# Mutating a nanobody against a Streptomyces acyl carrier protein

Target, an acyl carrier protein from an unclassified Streptomyces: MDTPASPQSPRTASPQAPGTSDLITGMLVDKFEVDRAAVTPDALMTDLLVDSLMAVELAVTLKDELKVVVTEDELRELPFAEFASRVDGRRGR

Starting nanobody (both chains numbered sequentially): QVQLVETGGGLVQAGGSLRLSCAASGNTSNIIAMGWYRQAPGKQRELVAAISIEGRTLYADSVQGRFTISRDNAKNAVYLQMNSLTPEDTAVYFCNAMVPDPSSGNALLFYWGQGTQVTVSS

The predicted pose of the binder on its target:
């Protein structure tokens, strides 16, 4: 039972099962009212987190919900896709 | 190491007020933000309010206009004035402090107090 059910059709923005990128996008949209359309792979994290305290809250949320620690530089310097990839690689550690 | 001590919780009637206090001690010079989080039974811990060392503030939507966070630089303390309390504000409230750790590539470390219970009765 480790094979997921076959997708019936592709999702509009996320053709795969929900993953770390989708979780972080949800946090940004739900907690910080970031426009979902602004959360693109090339968007810089610093542009999505316009207030330094939004970055603080995201860092706390990632520790609480995903058990992932991030750095200040990652929140400031990375595009979204790279940030999400690093978070994904740290999950379960 | 940073140690955080909360005070000011308790039982209050709906519509009432409480003021929470949090004092930081230990290695406090590198704190970049402090804040209050809360956790109700069966729910995830959520942000209530935060304040940076520069004095910028952030509030959860559910408390905006009712709660005020403030900081006393001389005492390394933060306060949460909670007005117009409702039963939905019932939770354990935790103070936290955020410190980047230069020895770990500026990994963001969080220090938490033990929490103080706030109970708002109807």
């Amino acid at each position: 039972m480790d094979t997921p059910a076959s997708p019936q059709s592709p999702r509009t923005a996320s053709p795969q099962a929900p993953g770390t990128s989708d979780l972080i996008t949800g946090m940004l949209v739900d907690k910080f009212e970031v426009d979902r359309a602004a959360v693109t792979p090339d968007a810089l994290m610093t542009d999505l987190l316009v207030d330094s305290l939004m970055a603080v809250e995201l860092a706390v949320t990632l520790k609480d919900e995903l058990k992932v620690v991030v750095t200040e530089d990652e929140l400031r310097e990375l595009p979204f896709a790279e940030f999400a990839s690093r978070v994904d690689g740290r999950r379960g550690r | 190491q940073v140690q955080l001590v909360e005070t000011g919780g308790g039982l209050v009637q709906a519509g009432g007020s409480l003021r929470l206090s949090c004092a930081a001690s230990g290695n406090t010079s590198n704190i970049i933000a402090m804040g209050w989080y809360r956790q109700a039974p069966g729910k995830q811990r959520e942000l209530v309010a935060a304040i940076s060392i520069e004095g910028r503030t952030l509030y959860a939507d559910s408390v905006q206009g009712r709660f005020t966070i403030s900081r006393d630089n001389a005492k390394n303390a933060v306060y949460l004035q909670m007005n117009s309390l409702t039963p939905e504000d019932t939770a354990v409230y935790f103070c936290n402090a955020m410190v980047p750790d230069p020895s770990s590539g500026n990994a963001l470390l969080f220090y938490w107090g033990q929490g103080t219970q706030v109970t708002v009765s109807s």

Every verdict on binding comes from scoring a predicted interface, so structures and outcomes are computed, not measured.

## The CDR3 and CDR2 loops

What does S103A, in the binder's CDR3, do to the starting design?

Prediction: The mutation is predicted to be tolerated, without gain, so the starting design remains the incumbent. That design has no reliable placement on the target, and A103 finds no consistent partner there.

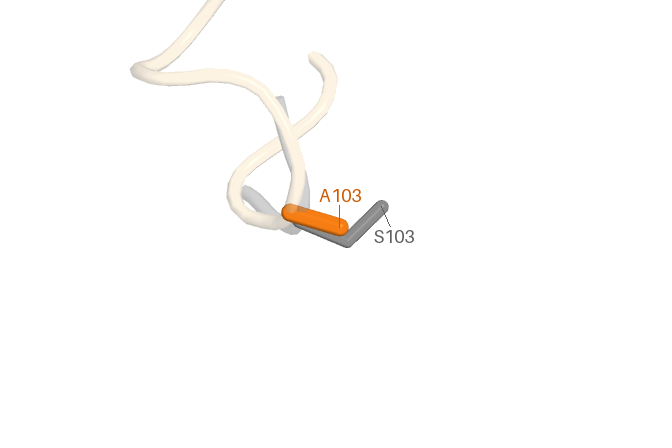
S103A, with the old side chain gray and the new one orange; target residues, blue in close-ups, are too distant to appear. In every panel, a dashed line is a polar contact in that particular model; some don't hold up in repeat predictions, and the text doesn't count them.

How does L58W, in CDR2, compare with the incumbent?

Prediction: This variant is a poorer predicted binder. Neither design docks convincingly, so contacts cannot explain the difference.

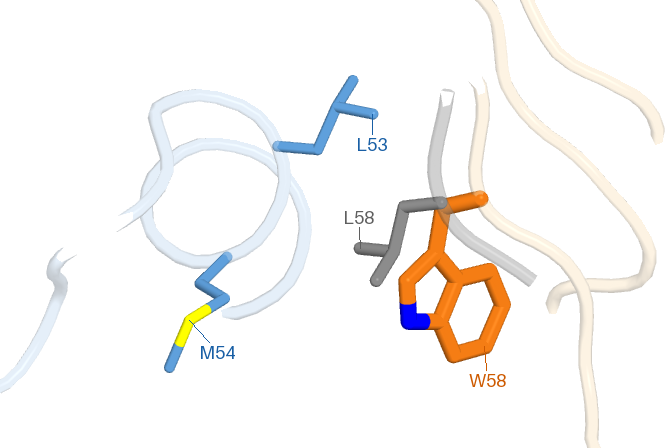
L58W beside target L53 and M54.

Does removing a CDR2 methyl group through T57S matter?

Prediction: The variant is about level by the score and is not kept. S57 only grazes target L53.

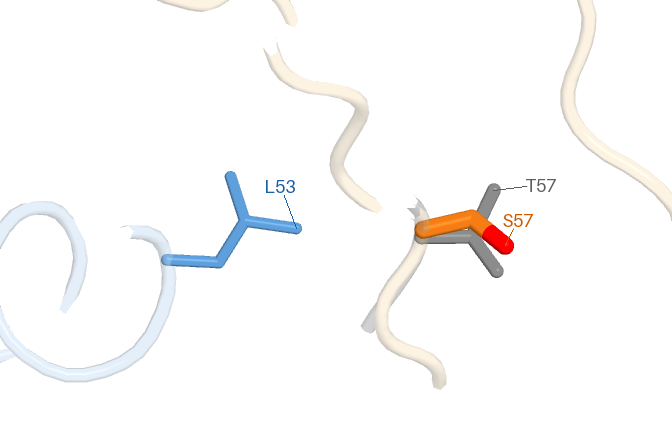
T57S with target L53.

What follows when L108G removes a CDR3 side chain?

Prediction: The variant is expected to be a weaker binder. Glycine gives up hydrophobic surface and may loosen the loop, but neither design has a dependable pose to confirm this.

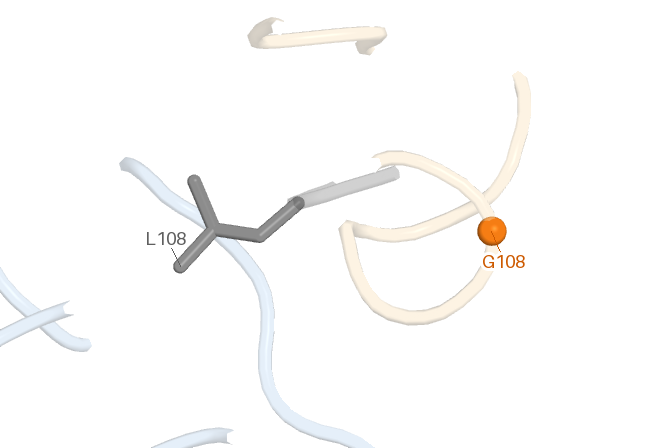
L108G, with the old binder laid onto the new pose and no target residue near enough to draw.

How does the CDR3 mutation F110V fare?

Prediction: It is far superior by the score, and this variant becomes the incumbent. The binder now takes a defined position, with V110 lightly touching target V60. So slight a contact suggests that the benefit comes from removing an obstructive ring.

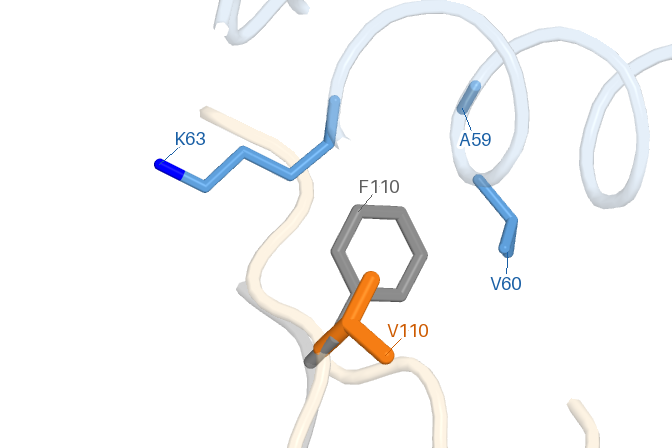
F110V with target A59, V60 and K63.

## Around target L53 and V56

With V110 in place, what is the effect of S52R in the binder's CDR2?

Prediction: The mutation is predicted to be severely damaging. The binder's serine brushes target L53, whereas the arginine variant has no trustworthy pose. The long, charged side chain probably lacks room.

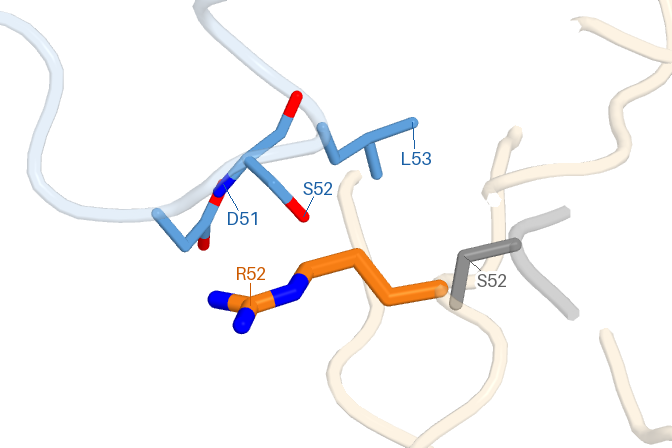
Binder mutation S52R with target D51, S52 and L53.

What happens when I32V shortens a CDR1 side chain?

Prediction: The result is inferior by the score. I32 lightly contacts target V56 and E72, while V32 reaches only E72. Even that marginal hydrophobic contact with V56 may be useful.

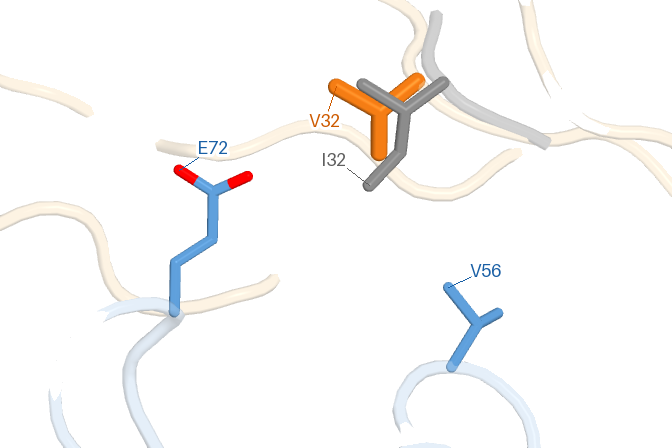
I32V with target V56 and E72.

How does the interface respond to M98F in CDR3?

Prediction: This variant is expected to be a much weaker binder. M98 rests against target V56, and F98 contacts both V56 and V60. Elsewhere, however, binder A33 loses its packing against target V56, as does binder L108 against target T71. The rigid ring seems to gain its contact by displacing other parts of the binder.

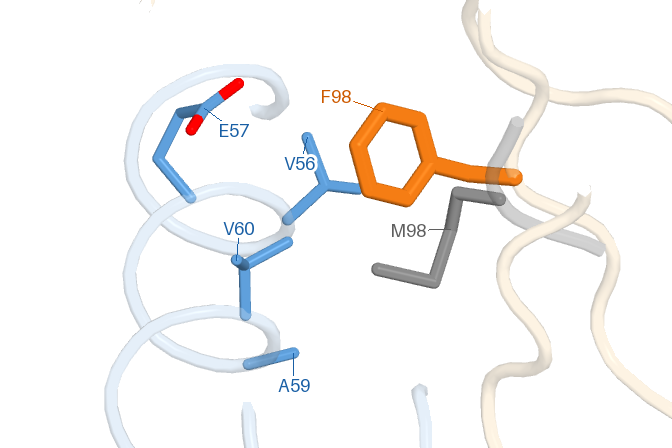
M98F with target V56, E57, A59 and V60.

What does S52F do in the binder's CDR2?

Prediction: It gives a far poorer predicted binder. Serine's light contact with target L53 gives way to an uncertain pose. Phenylalanine is uncharged and could suit a leucine, so bulk is the likely problem it shares with arginine.

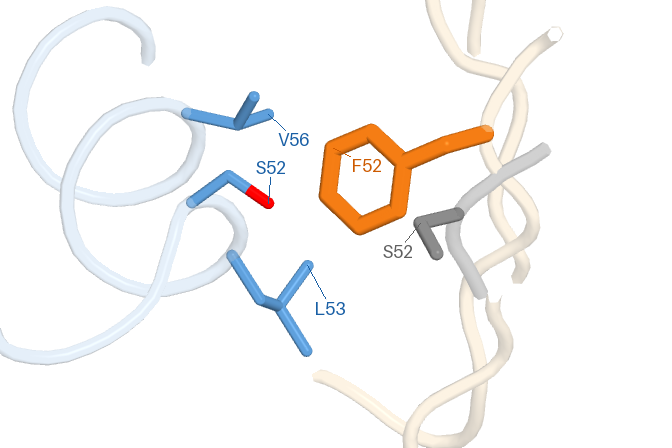
Binder mutation S52F with target S52, L53 and V56.

And S52Y, at the same binder position?

Prediction: The variant is far inferior by the score. Tyrosine retains a hydroxyl, yet the pose that held serine near target L53 is no longer secure. All three replacements point to a shortage of space.

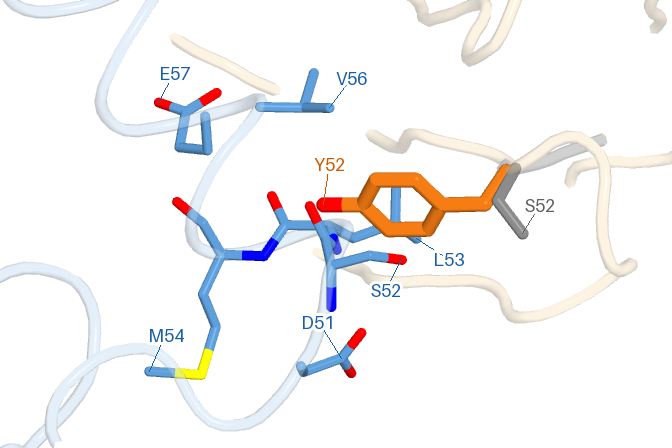
Binder mutation S52Y, laid onto the earlier design's pose, with target D51, S52, L53, M54, V56 and E57.

What comes of L58Y in CDR2?

Prediction: This mutation is predicted to be highly damaging. L58 lies against target L53 and E57, but Y58 keeps only L53. Since tryptophan also fares poorly here, leucine's shape appears to fit better than a broad ring.

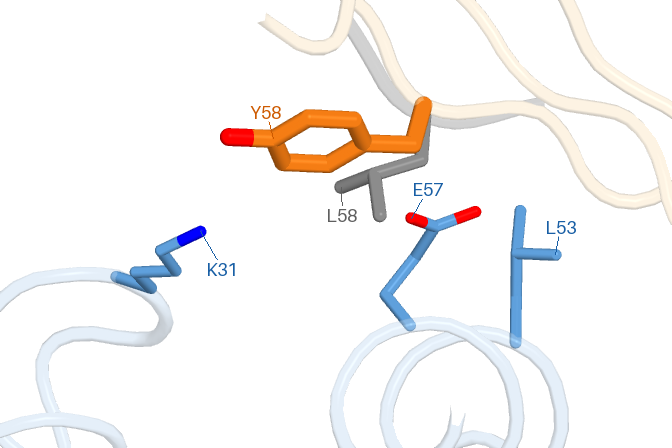
L58Y with target K31, L53 and E57.

## Near target D51 and E72

What is the effect of removing a CDR2 charge through R56T?

Prediction: The variant is a better predicted binder and takes over as incumbent, retaining V110. R56 forms a salt bridge with target D51, whereas T56 merely skims D51 and L53. The bridge may not repay the cost of desolvating and immobilizing arginine, and compact threonine may sit more easily beside L53.

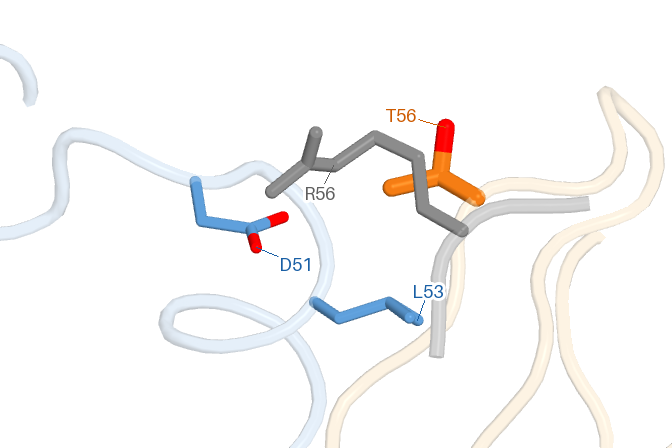
R56T with target D51 and L53.

How does P100V, in CDR3, change this incumbent?

Prediction: The mutation is predicted to be advantageous and is carried forward with F110V and R56T. Proline and valine both make only glancing contact with target E72, but binder V110 now packs against target K63. Releasing proline's backbone constraint may let the loop settle differently.

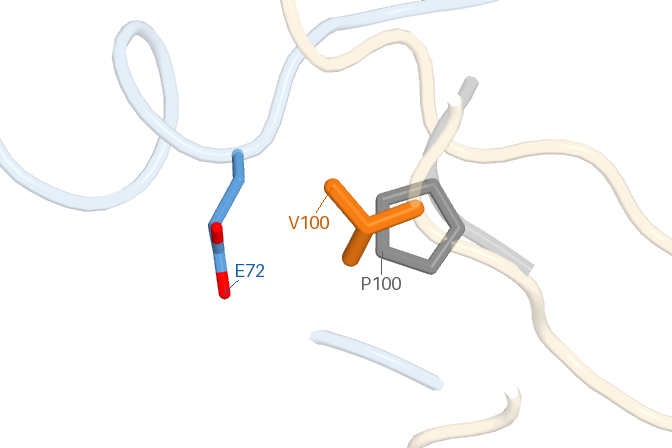
P100V with target E72.

## CDR3 and CDR2 along the target helices

What does M98V do in the altered CDR3?

Prediction: It is predicted to be tolerated, but the incumbent stays. M98 contacts target V56 and A59, while V98 keeps only V56. Binder A50 gains packing against target E57, and binder L58 against target M54 and E57. Meanwhile, binder A33, Y37 and S52 lose packing against target V56, E57 and L53, respectively. These shifts apparently cancel.

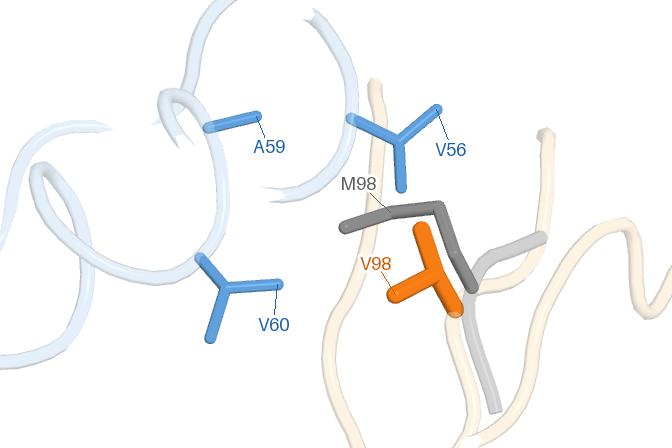
M98V with target V56, A59 and V60.

Does adding a charge to CDR3 through G105K make a difference?

Prediction: The variant is expected to bind about as well as the incumbent and is not adopted. Either residue just grazes target T71, and the lysine probably points into solvent.

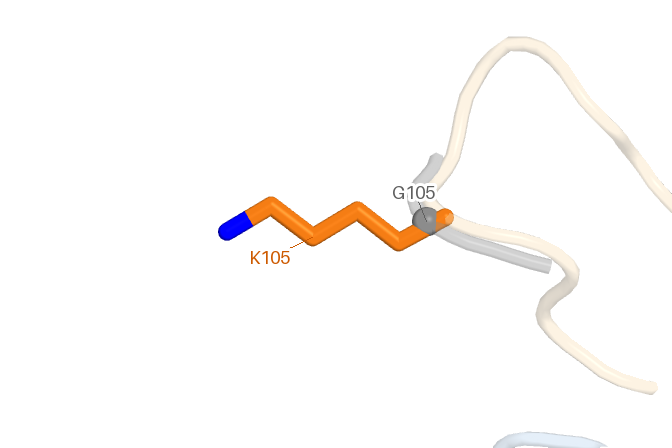
G105K, with no target residue close enough to be drawn.

How does a ring introduced by T57F affect CDR2?

Prediction: The variant is roughly equal by the score, so T57 stays. Both side chains only brush target L53. With serine also tolerated in the starting design, this position seems to contribute little.

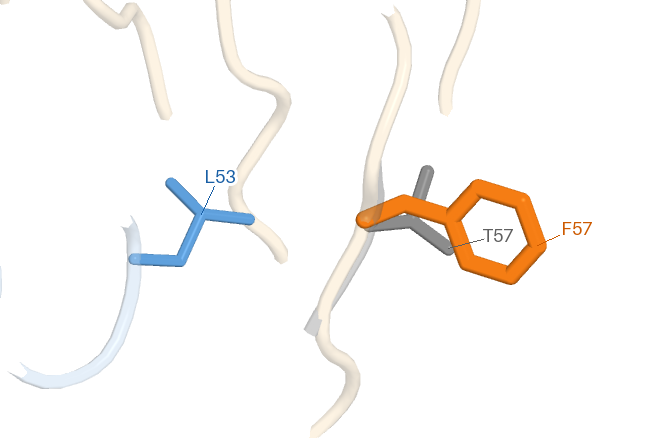
T57F with target L53.

## The whole interface

The best design overall carries R56T, P100V and F110V. Its interface is confidently modelled, and it is expected to be a much stronger binder than the starting nanobody.

Its sequence: QVQLVETGGGLVQAGGSLRLSCAASGNTSNIIAMGWYRQAPGKQRELVAAISIEGTTLYADSVQGRFTISRDNAKNAVYLQMNSLTPEDTAVYFCNAMVVDPSSGNALLVYWGQGTQVTVSS

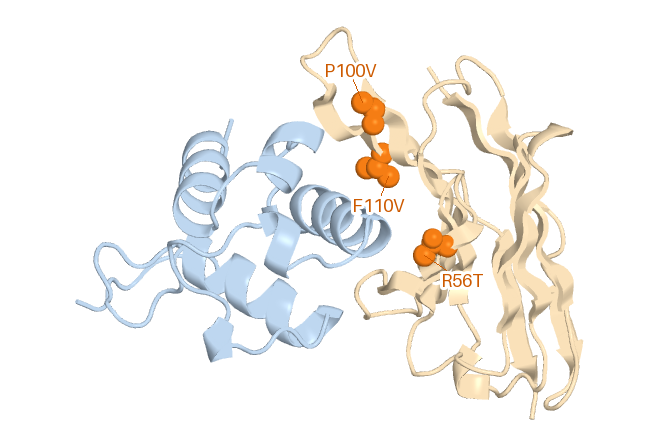
The whole complex, with the target pale blue, the binder pale orange and the side chains changed by R56T, P100V and F110V as orange spheres.

The predictions favor a binder that covers the target's helical hydrophobic patch, mostly with small or aliphatic side chains. Binder S52, T56 and L58 meet target L53, while binder A33 and M98 cover target V56. Binder L108 lies against target A59, T71 and E72, and binder V110 and W112 share target V60.

Polar contacts complete the interface, although no variant tests them directly. In the binder's framework, Y37 hydrogen-bonds to target E57 and R45 forms a salt bridge with target D64. The backbones of binder N106 and L108 pair with those of target E72 and V70, respectively.

On the binder, the favored choices are a small serine at 52, threonine over arginine at 56, isoleucine at 32, leucine at 58 and 108, methionine or valine at 98, and valine at 100 and 110. Positions 57, 103 and 105 accept the replacements tried. The predictions argue against bulk at 52, against the aromatic rings tried at 58, 98 and 110, and against trimming 32 or 108.